Researcher: What surface does this nanobody cover on the MmcQ-like protein from Actinomycetes?

Target: MTDRPDVPDPWIDRLDATLTAFPECYQERAWTGVRWSVRGSTVAHVFGGEDGRFRITFRAEPDELHALEHLGEPYFRAGWGANVVGMLLAEGTDWQELTELLTDSYCIQAPGALAALVERGPAEMSSDR

Starting nanobody: QLQLVESGGGLVQPGGSLRLSCEASGFTFGAHRMAWYRQAPGKQRELVAFIFSSGSTNYADSVKGRFTISRDNAKNTVYLQMNSLRPEDTAIYYCAKLFSLVGGGARWYWGKGTPVTVSS

Predicted complex (target, then binder):
Amino acid sequence: MTDRPDVPDPWIDRLDATLTAFPECYQERAWTGVRWSVRGSTVAHVFGGEDGRFRITFRAEPDELHALEHLGEPYFRAGWGANVVGMLLAEGTDWQELTELLTDSYCIQAPGALAALVERGPAEMSSDR
Amino acid sequence: QLQLVESGGGLVQPGGSLRLSCEASGFTFGAHRMAWYRQAPGKQRELVAFIFSSGSTNYADSVKGRFTISRDNAKNTVYLQMNSLRPEDTAIYYCAKLFSLVGGGARWYWGKGTPVTVSS
């Protein structure tokens, strides 16, 4: 038996409002829970675990994944060898902090042209055209 | 242009205190999480502390209870208060920010670093 609790609708709605505001980011069905993708690449996946707790997974650059994993709960490393970090969700979750992390995940996963519509890197950098 | 400028390092005796500052420019400071990392000679760079835009903090186990990260968004500055310093805290301390680049990808931006030496 691998039943997992459904993620509360208010949390899905909040995540959807945040994630679908990114260019071409869309919600889609997953084996369990809900995920958001851009052009076939997963940005975030929220689901319930067999422990009765809820979590969201997202992408991070390797140095940041290592740092978040080192800090421990609510963060954890998700999956074998993947650059996927997880965060446990609870009533006290700081959704603004999660938005910071999800924005970075989107910019990692999206093609550069789409990421540029979201990213506000240094205005004086030579890469700004 | 993006700049992270650390200051406040120096030579201090074990048990002493230092306060590091990092002044940031070239990005919307108040919207981004910031970190302090350190690197001792011959060792890999390691996380010391994170502070989110909300002010929430996280610390490496080795510094919990001794170091405090804080930010002043009006001054675009992040601080690291280091108390009860030990010789193993000797390192170059870096202010850091992960930026997503225009054109995709991501890149850590590091300051020049400020050296801290804890020695009797």

Modeller: A largely helical face, with acidic side chains, a few leucines and flanking loops. All structures and binding effects here are a prediction model's plausible guesses, not measurements. Numbering is sequential along each chain, without an antibody scheme.

Researcher: What do the nanobody substitutions Phe27→Tyr in CDR1 and Ser100→Tyr in CDR3 do?

Modeller: Predicted affinity increases, and this becomes the parent sequence, on which steps build until one improves on it. The starting nanobody has no reliable placement. Now Tyr27 rests on target Met125, while Tyr100 hydrogen-bonds to target Asp104, lies against Cys107 and pairs backbones with Gly121. Either tyrosine could be responsible.

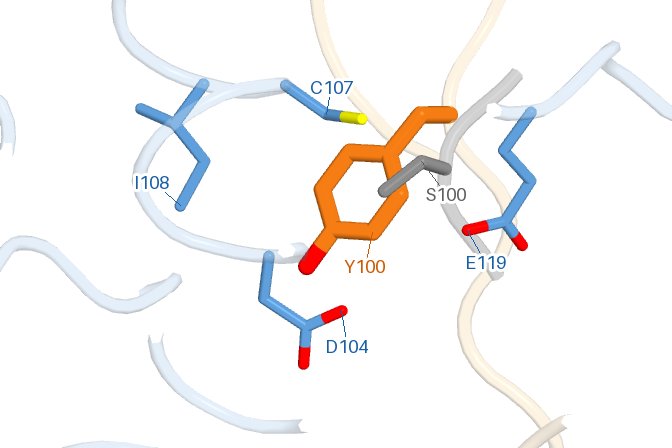
Ser100→Tyr, with the old side chain gray, the new one orange, and target Asp104, Cys107, Ile108 and Glu119 blue. Only one of the repeated predictions is pictured each time, with dashes for its possible hydrogen bonds; the text goes by what most predictions agree on, which may be fewer bonds.

Researcher: And His32→Asn and Arg33→Gln in CDR1, with Phe52→Val and Ser56→Asn in CDR2?

Modeller: This is a far poorer predicted binder, with no dependable pose. In the parent sequence, Arg33 forms salt bridges with target Glu64, Glu100 and Asp104, Phe52 covers target Glu97, Glu100 and Leu101, and Ser56 hydrogen-bonds to that Glu97. Losing the charge and the ring plausibly hurts most.

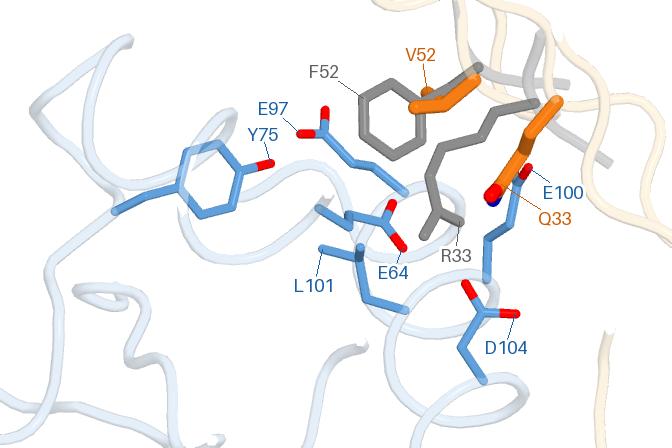
Arg33→Gln and Phe52→Val overlaid on the earlier pose, near target Glu64, Glu97, Glu100 and Asp104.

Researcher: What about Tyr27→Phe, Arg33→Lys, Tyr100→Trp and Val102→Ala?

Modeller: Predicted affinity decreases, and the placement becomes uncertain. Lysine keeps the charge but may not span three carboxylates as arginine does, while tryptophan lacks Tyr100's hydroxyl.

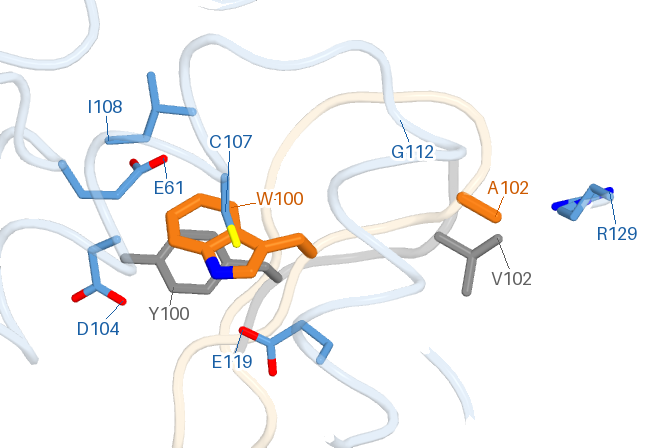
Tyr100→Trp and Val102→Ala near target Asp104, Cys107 and Gly112.

Researcher: Tyr27→Arg, His32→Gln, Leu101→Arg and Ala106→Arg?

Modeller: The variant underperforms in silico and finds no clear pose. It replaces Tyr27, which touches target Met125, and CDR3's Ala106, which touches target Glu61. Simply adding positive charge seems insufficient, even against an acidic surface.

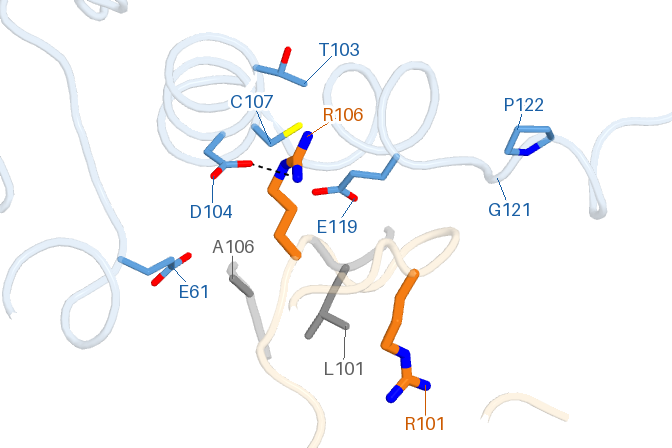
Ala106→Arg and Leu101→Arg near target Glu61, Asp104 and Glu119.

Researcher: How does Gly26→Ala with Arg33→Gln fare?

Modeller: It is predicted to bind more weakly, with its position unresolved. Gly26 has no stable contact to lose, so the likelier cause is that neutral glutamine cannot make Arg33's salt bridges.

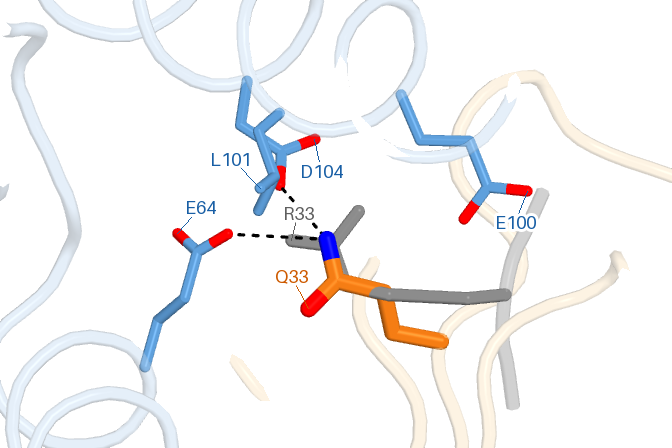
Arg33→Gln near target Glu64, Glu100 and Asp104.

Researcher: And Phe50→Tyr in CDR2 with Gly105→Arg in CDR3?

Modeller: Predicted affinity increases greatly, and both enter the parent sequence. Phe50 lies against target Ala67, Leu68 and Leu71. Tyrosine keeps the leucine contacts and adds a hydrogen bond to target Glu64, suiting a greasy patch with an acidic edge. Arg105 has no steady partner here, though its contribution cannot be separated.

Elsewhere, Arg33 now meets target Leu101, and Leu98 meets target Glu64. Tyr100 trades its bond to target Asp104 and its Cys107 contact for a bond to the backbone of target Glu61.

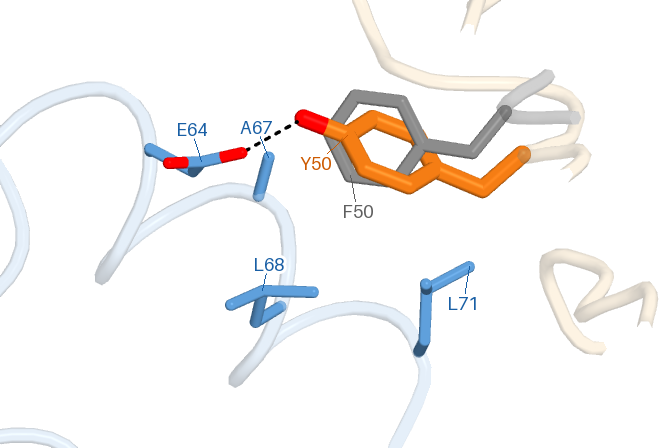
Phe50→Tyr near target Glu64, Ala67, Leu68 and Leu71.

Researcher: What comes of Ser53→Ala and Gly104→Arg?

Modeller: Predicted affinity is essentially unchanged, so neither is kept. CDR2's position 53 loses its side-chain hydrogen bond to target Glu100 but retains the backbone one, suggesting the hydroxyl is dispensable. Nanobody position 104 has no lasting contact either way.

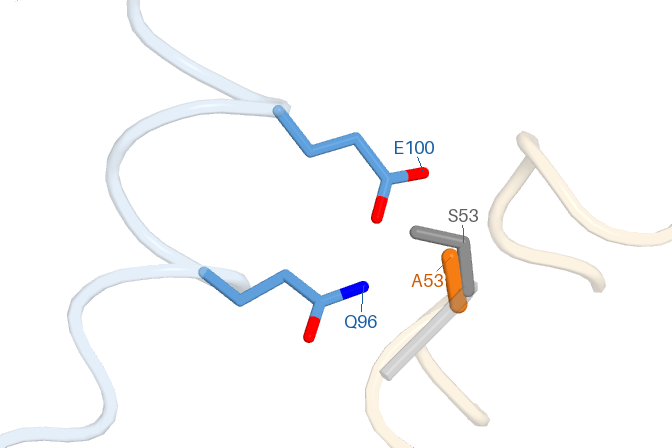
Ser53→Ala near target Gln96 and Glu100.

Researcher: Tyr50→Phe, Phe52→Tyr, Tyr59→Phe and Leu101→Phe?

Modeller: That combination is predicted to bind much more weakly and cannot be placed reliably. Phe50 cannot hydrogen-bond to target Glu64, and a hydroxyl at 52 may crowd target Glu97. The nanobody's Tyr59 and Leu101 only graze the surface, so probably matter less.

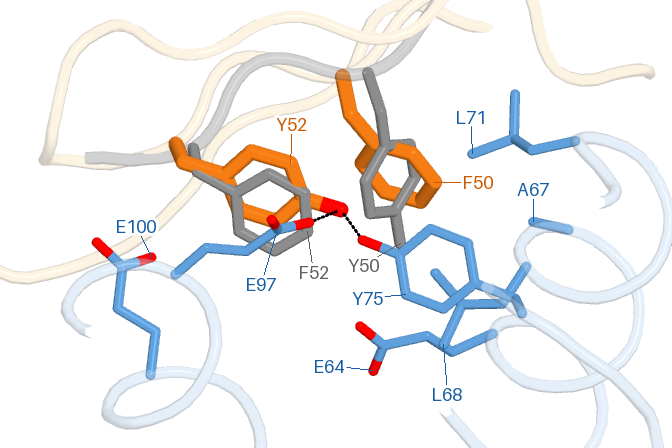
Phe52→Tyr and Tyr50→Phe near target Glu64, Leu71 and Glu97.

Researcher: What about Arg33→Lys, Tyr50→Phe, Phe99→Val and Gly103→Ser?

Modeller: Predicted affinity decreases sharply, leaving no convincing pose. Arg33 and Tyr50 both engage target Glu64, and CDR3's Phe99 rests on target Gly121 and Pro122, so several supports may weaken together.

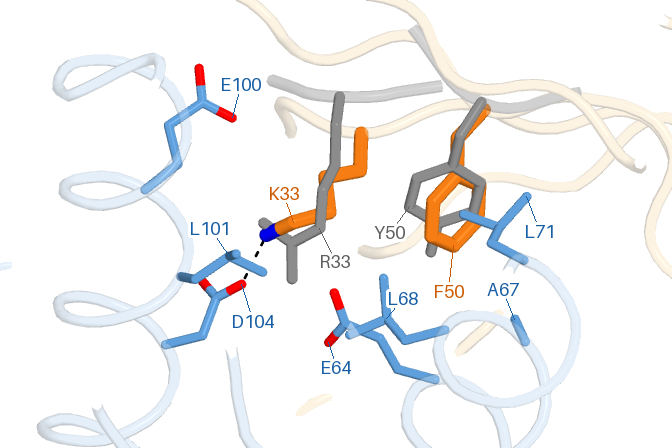
Arg33→Lys and Tyr50→Phe near target Glu64, Leu71, Glu100 and Asp104.

Researcher: And Ser53→Ala, Tyr100→Trp, Leu101→Asp and Trp108→Phe?

Modeller: This step gives a much poorer predicted binder, in a shifted pose. Trp100 lies against target Asp104, Arg120 and Gly121, without tyrosine's hydrogen bonds to Glu61 and Glu64. The smaller Phe108 keeps target Asp63 but loses Glu64. Asp101 finds no partner, and its charge may be unwelcome on this acidic face.

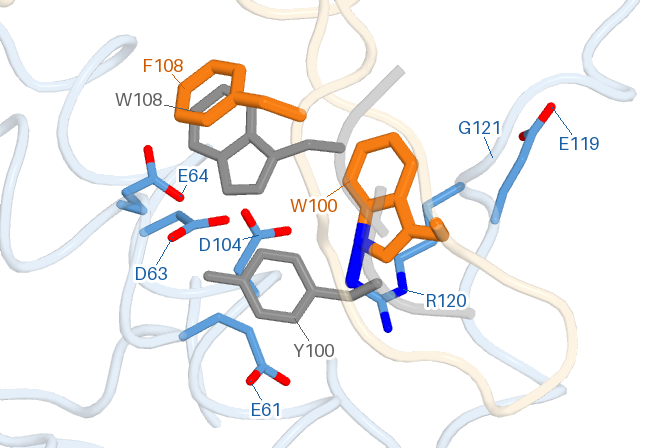
Tyr100→Trp and Trp108→Phe near target Glu61, Asp63, Glu64 and Asp104.

Researcher: Phe99→Val with Gly104→Arg?

Modeller: The pair underperforms badly in silico. Valine loses the ring's contacts with target Gly121 and Pro122, the nanobody shifts, and Arg33 loses its backbone bond to target Glu100. Arg104 again engages nothing and seems tolerated alongside Ser53→Ala, which points to Val99.

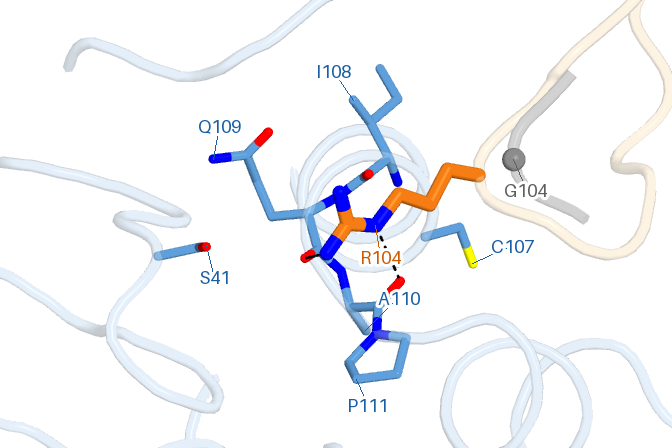
Gly104→Arg near target Cys107, Ile108 and Gln109.

Researcher: How about Arg33→Pro, Asn58→His, Phe99→Val and Tyr100→Trp?

Modeller: Predicted affinity decreases steeply, and no trustworthy pose emerges. Proline removes Arg33's charge and may distort CDR1. Asn58's contact with target Leu71 and those of both CDR3 rings are also at stake, so no single cause is established.

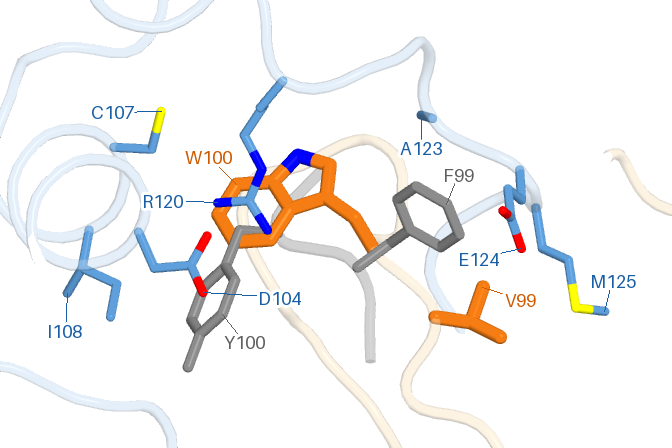
Tyr100→Trp and Phe99→Val near target Asp104, Ile108 and Arg120.

Researcher: What do Tyr27→Ile and Leu98→Ala do?

Modeller: The variant is predicted to bind far more weakly. Position 27 loses only a faint touch on target Pro122, whereas alanine gives up Leu98's packing against target Glu64. His32 and Tyr100 also lose hydrogen bonds to the target backbone, so Leu98 may help brace the loops.

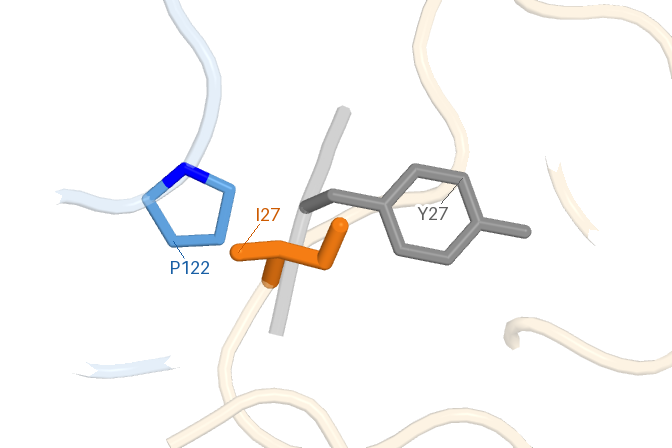
Tyr27→Ile near target Pro122.

Researcher: And Tyr50→Phe with Leu98→Gln?

Modeller: It is a far poorer predicted binder, without a settled position. Both original residues contact target Glu64, so removing the hydroxyl and making position 98 polar probably undermines the same site.

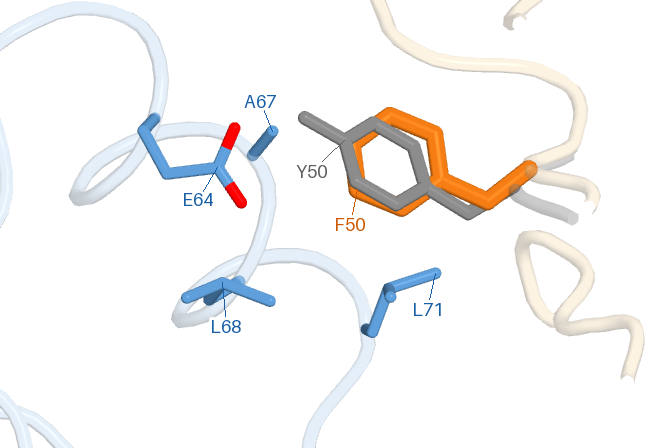
Tyr50→Phe near target Glu64, Leu68 and Leu71.

Researcher: Gly26→Phe, Tyr50→Trp, Tyr100→Lys and Val102→Phe?

Modeller: These underperform by a wide margin in silico, and the pose is uncertain. Tryptophan may not fit where Tyr50 meets target Glu64, and lysine lacks the ring Tyr100 lays against target Glu61, Asp104 and Ile108. The phenylalanines add bulk at marginal contacts.

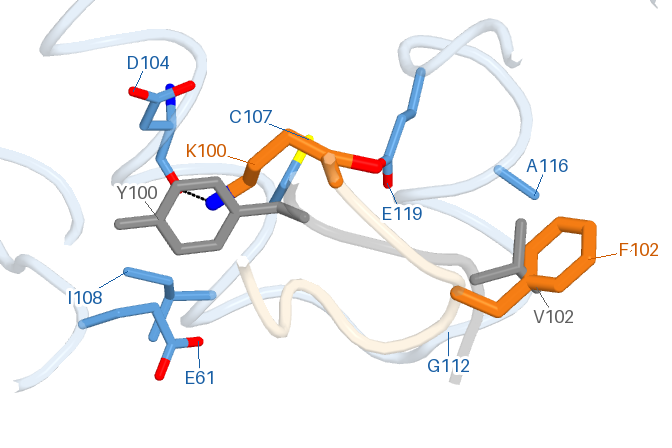
Tyr100→Lys and Val102→Phe near target Glu61, Asp104, Ile108 and Ala116.

Researcher: What about Ser53→Ala, Asn58→Arg, Val102→Ala and Gly103→Ser?

Modeller: This is predicted to bind more tightly and becomes the parent sequence. In CDR2, Arg58 keeps asparagine's contact with target Leu71, reaches Pro74 and forms a salt bridge with Glu97. That long, charged side chain is a plausible cause, though not isolated. Ala53 keeps the backbone bond to target Glu100, while Ala102 and Ser103 merely brush the target around Ala116.

The pose also shifts: framework Glu46 meets target His70 and Ser54 gains a backbone bond to target Glu100, while Arg33 loses its own and His32 loses its bond to target Arg120.

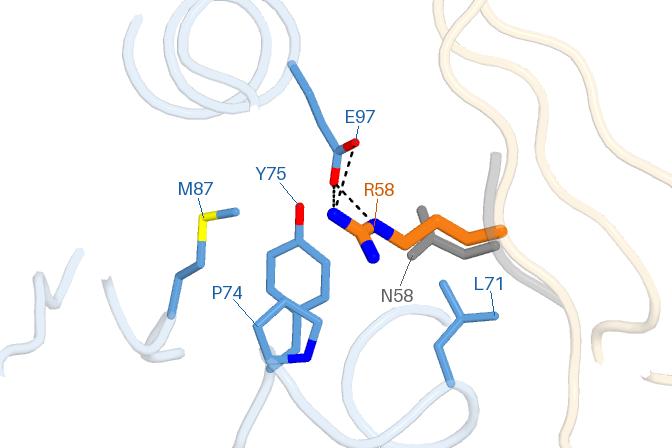
Asn58→Arg near target Leu71, Pro74 and Glu97.

Researcher: And Tyr27→His, His32→Tyr, Arg33→Tyr and Tyr100→Trp?

Modeller: Predicted affinity decreases greatly, with no credible placement. Tyrosine cannot replace Arg33's salt bridges, and larger rings may disturb His32's contact with target Glu124 and Tyr100's with target Arg120.

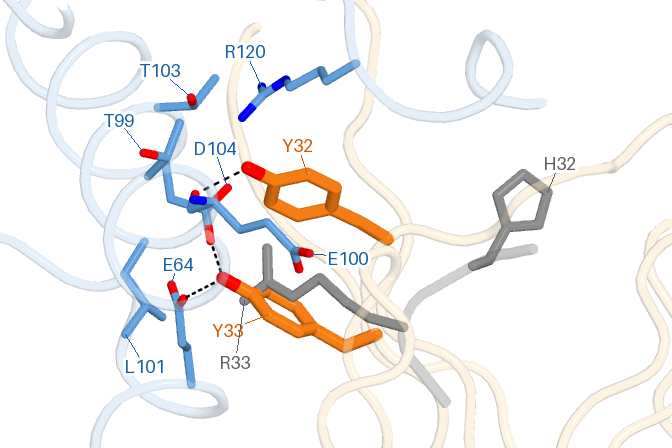
Arg33→Tyr and His32→Tyr near target Glu64, Glu100, Asp104 and Arg120.

Researcher: Which design is best overall?

Modeller: The one carrying Phe27→Tyr, Phe50→Tyr, Ser53→Ala, Asn58→Arg, Ser100→Tyr, Val102→Ala, Gly103→Ser and Gly105→Arg. It is a far better predicted binder than the start, with a confidently modelled interface.

Its sequence: QLQLVESGGGLVQPGGSLRLSCEASGYTFGAHRMAWYRQAPGKQRELVAYIFASGSTRYADSVKGRFTISRDNAKNTVYLQMNSLRPEDTAIYYCAKLFYLASGRARWYWGKGTPVTVSS

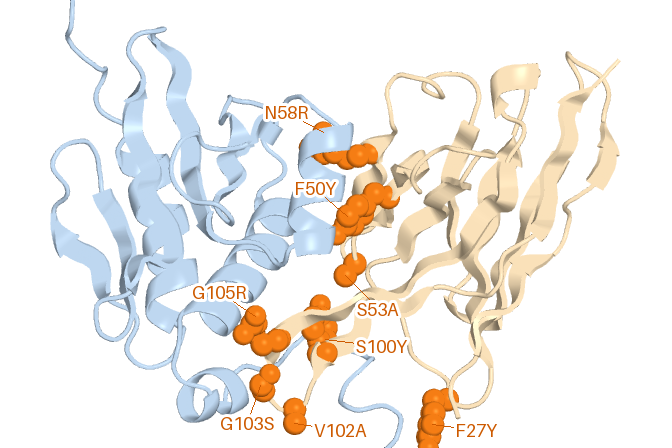
The final complex, with the target pale blue, the nanobody pale orange and side chains that differ from the start as orange spheres.

Researcher: So what does this target want from a binder?

Modeller: The predictions favor arginines placed where they reach carboxylates: Arg33 among target Glu64, Glu100 and Asp104, Arg58 beside target Glu97, and, in the final complex, Arg105 and Arg107 at target Glu61. They also favor well-fitted rings. Tyr50 joins target Leu71 packing with a Glu64 hydrogen bond, Trp108 bonds to the same glutamate, Phe52 covers target Leu101, and Phe99 and Tyr100 rest on the target's C-terminal loop. Leucine seems preferred at 98, while small side chains suffice at 53, 102 and 103.

They argue against replacing Arg33 or Tyr50, shrinking Leu98 or Phe99, putting tryptophan at 100, or adding charge indiscriminately. Because every step combines substitutions, each of these preferences remains an inference.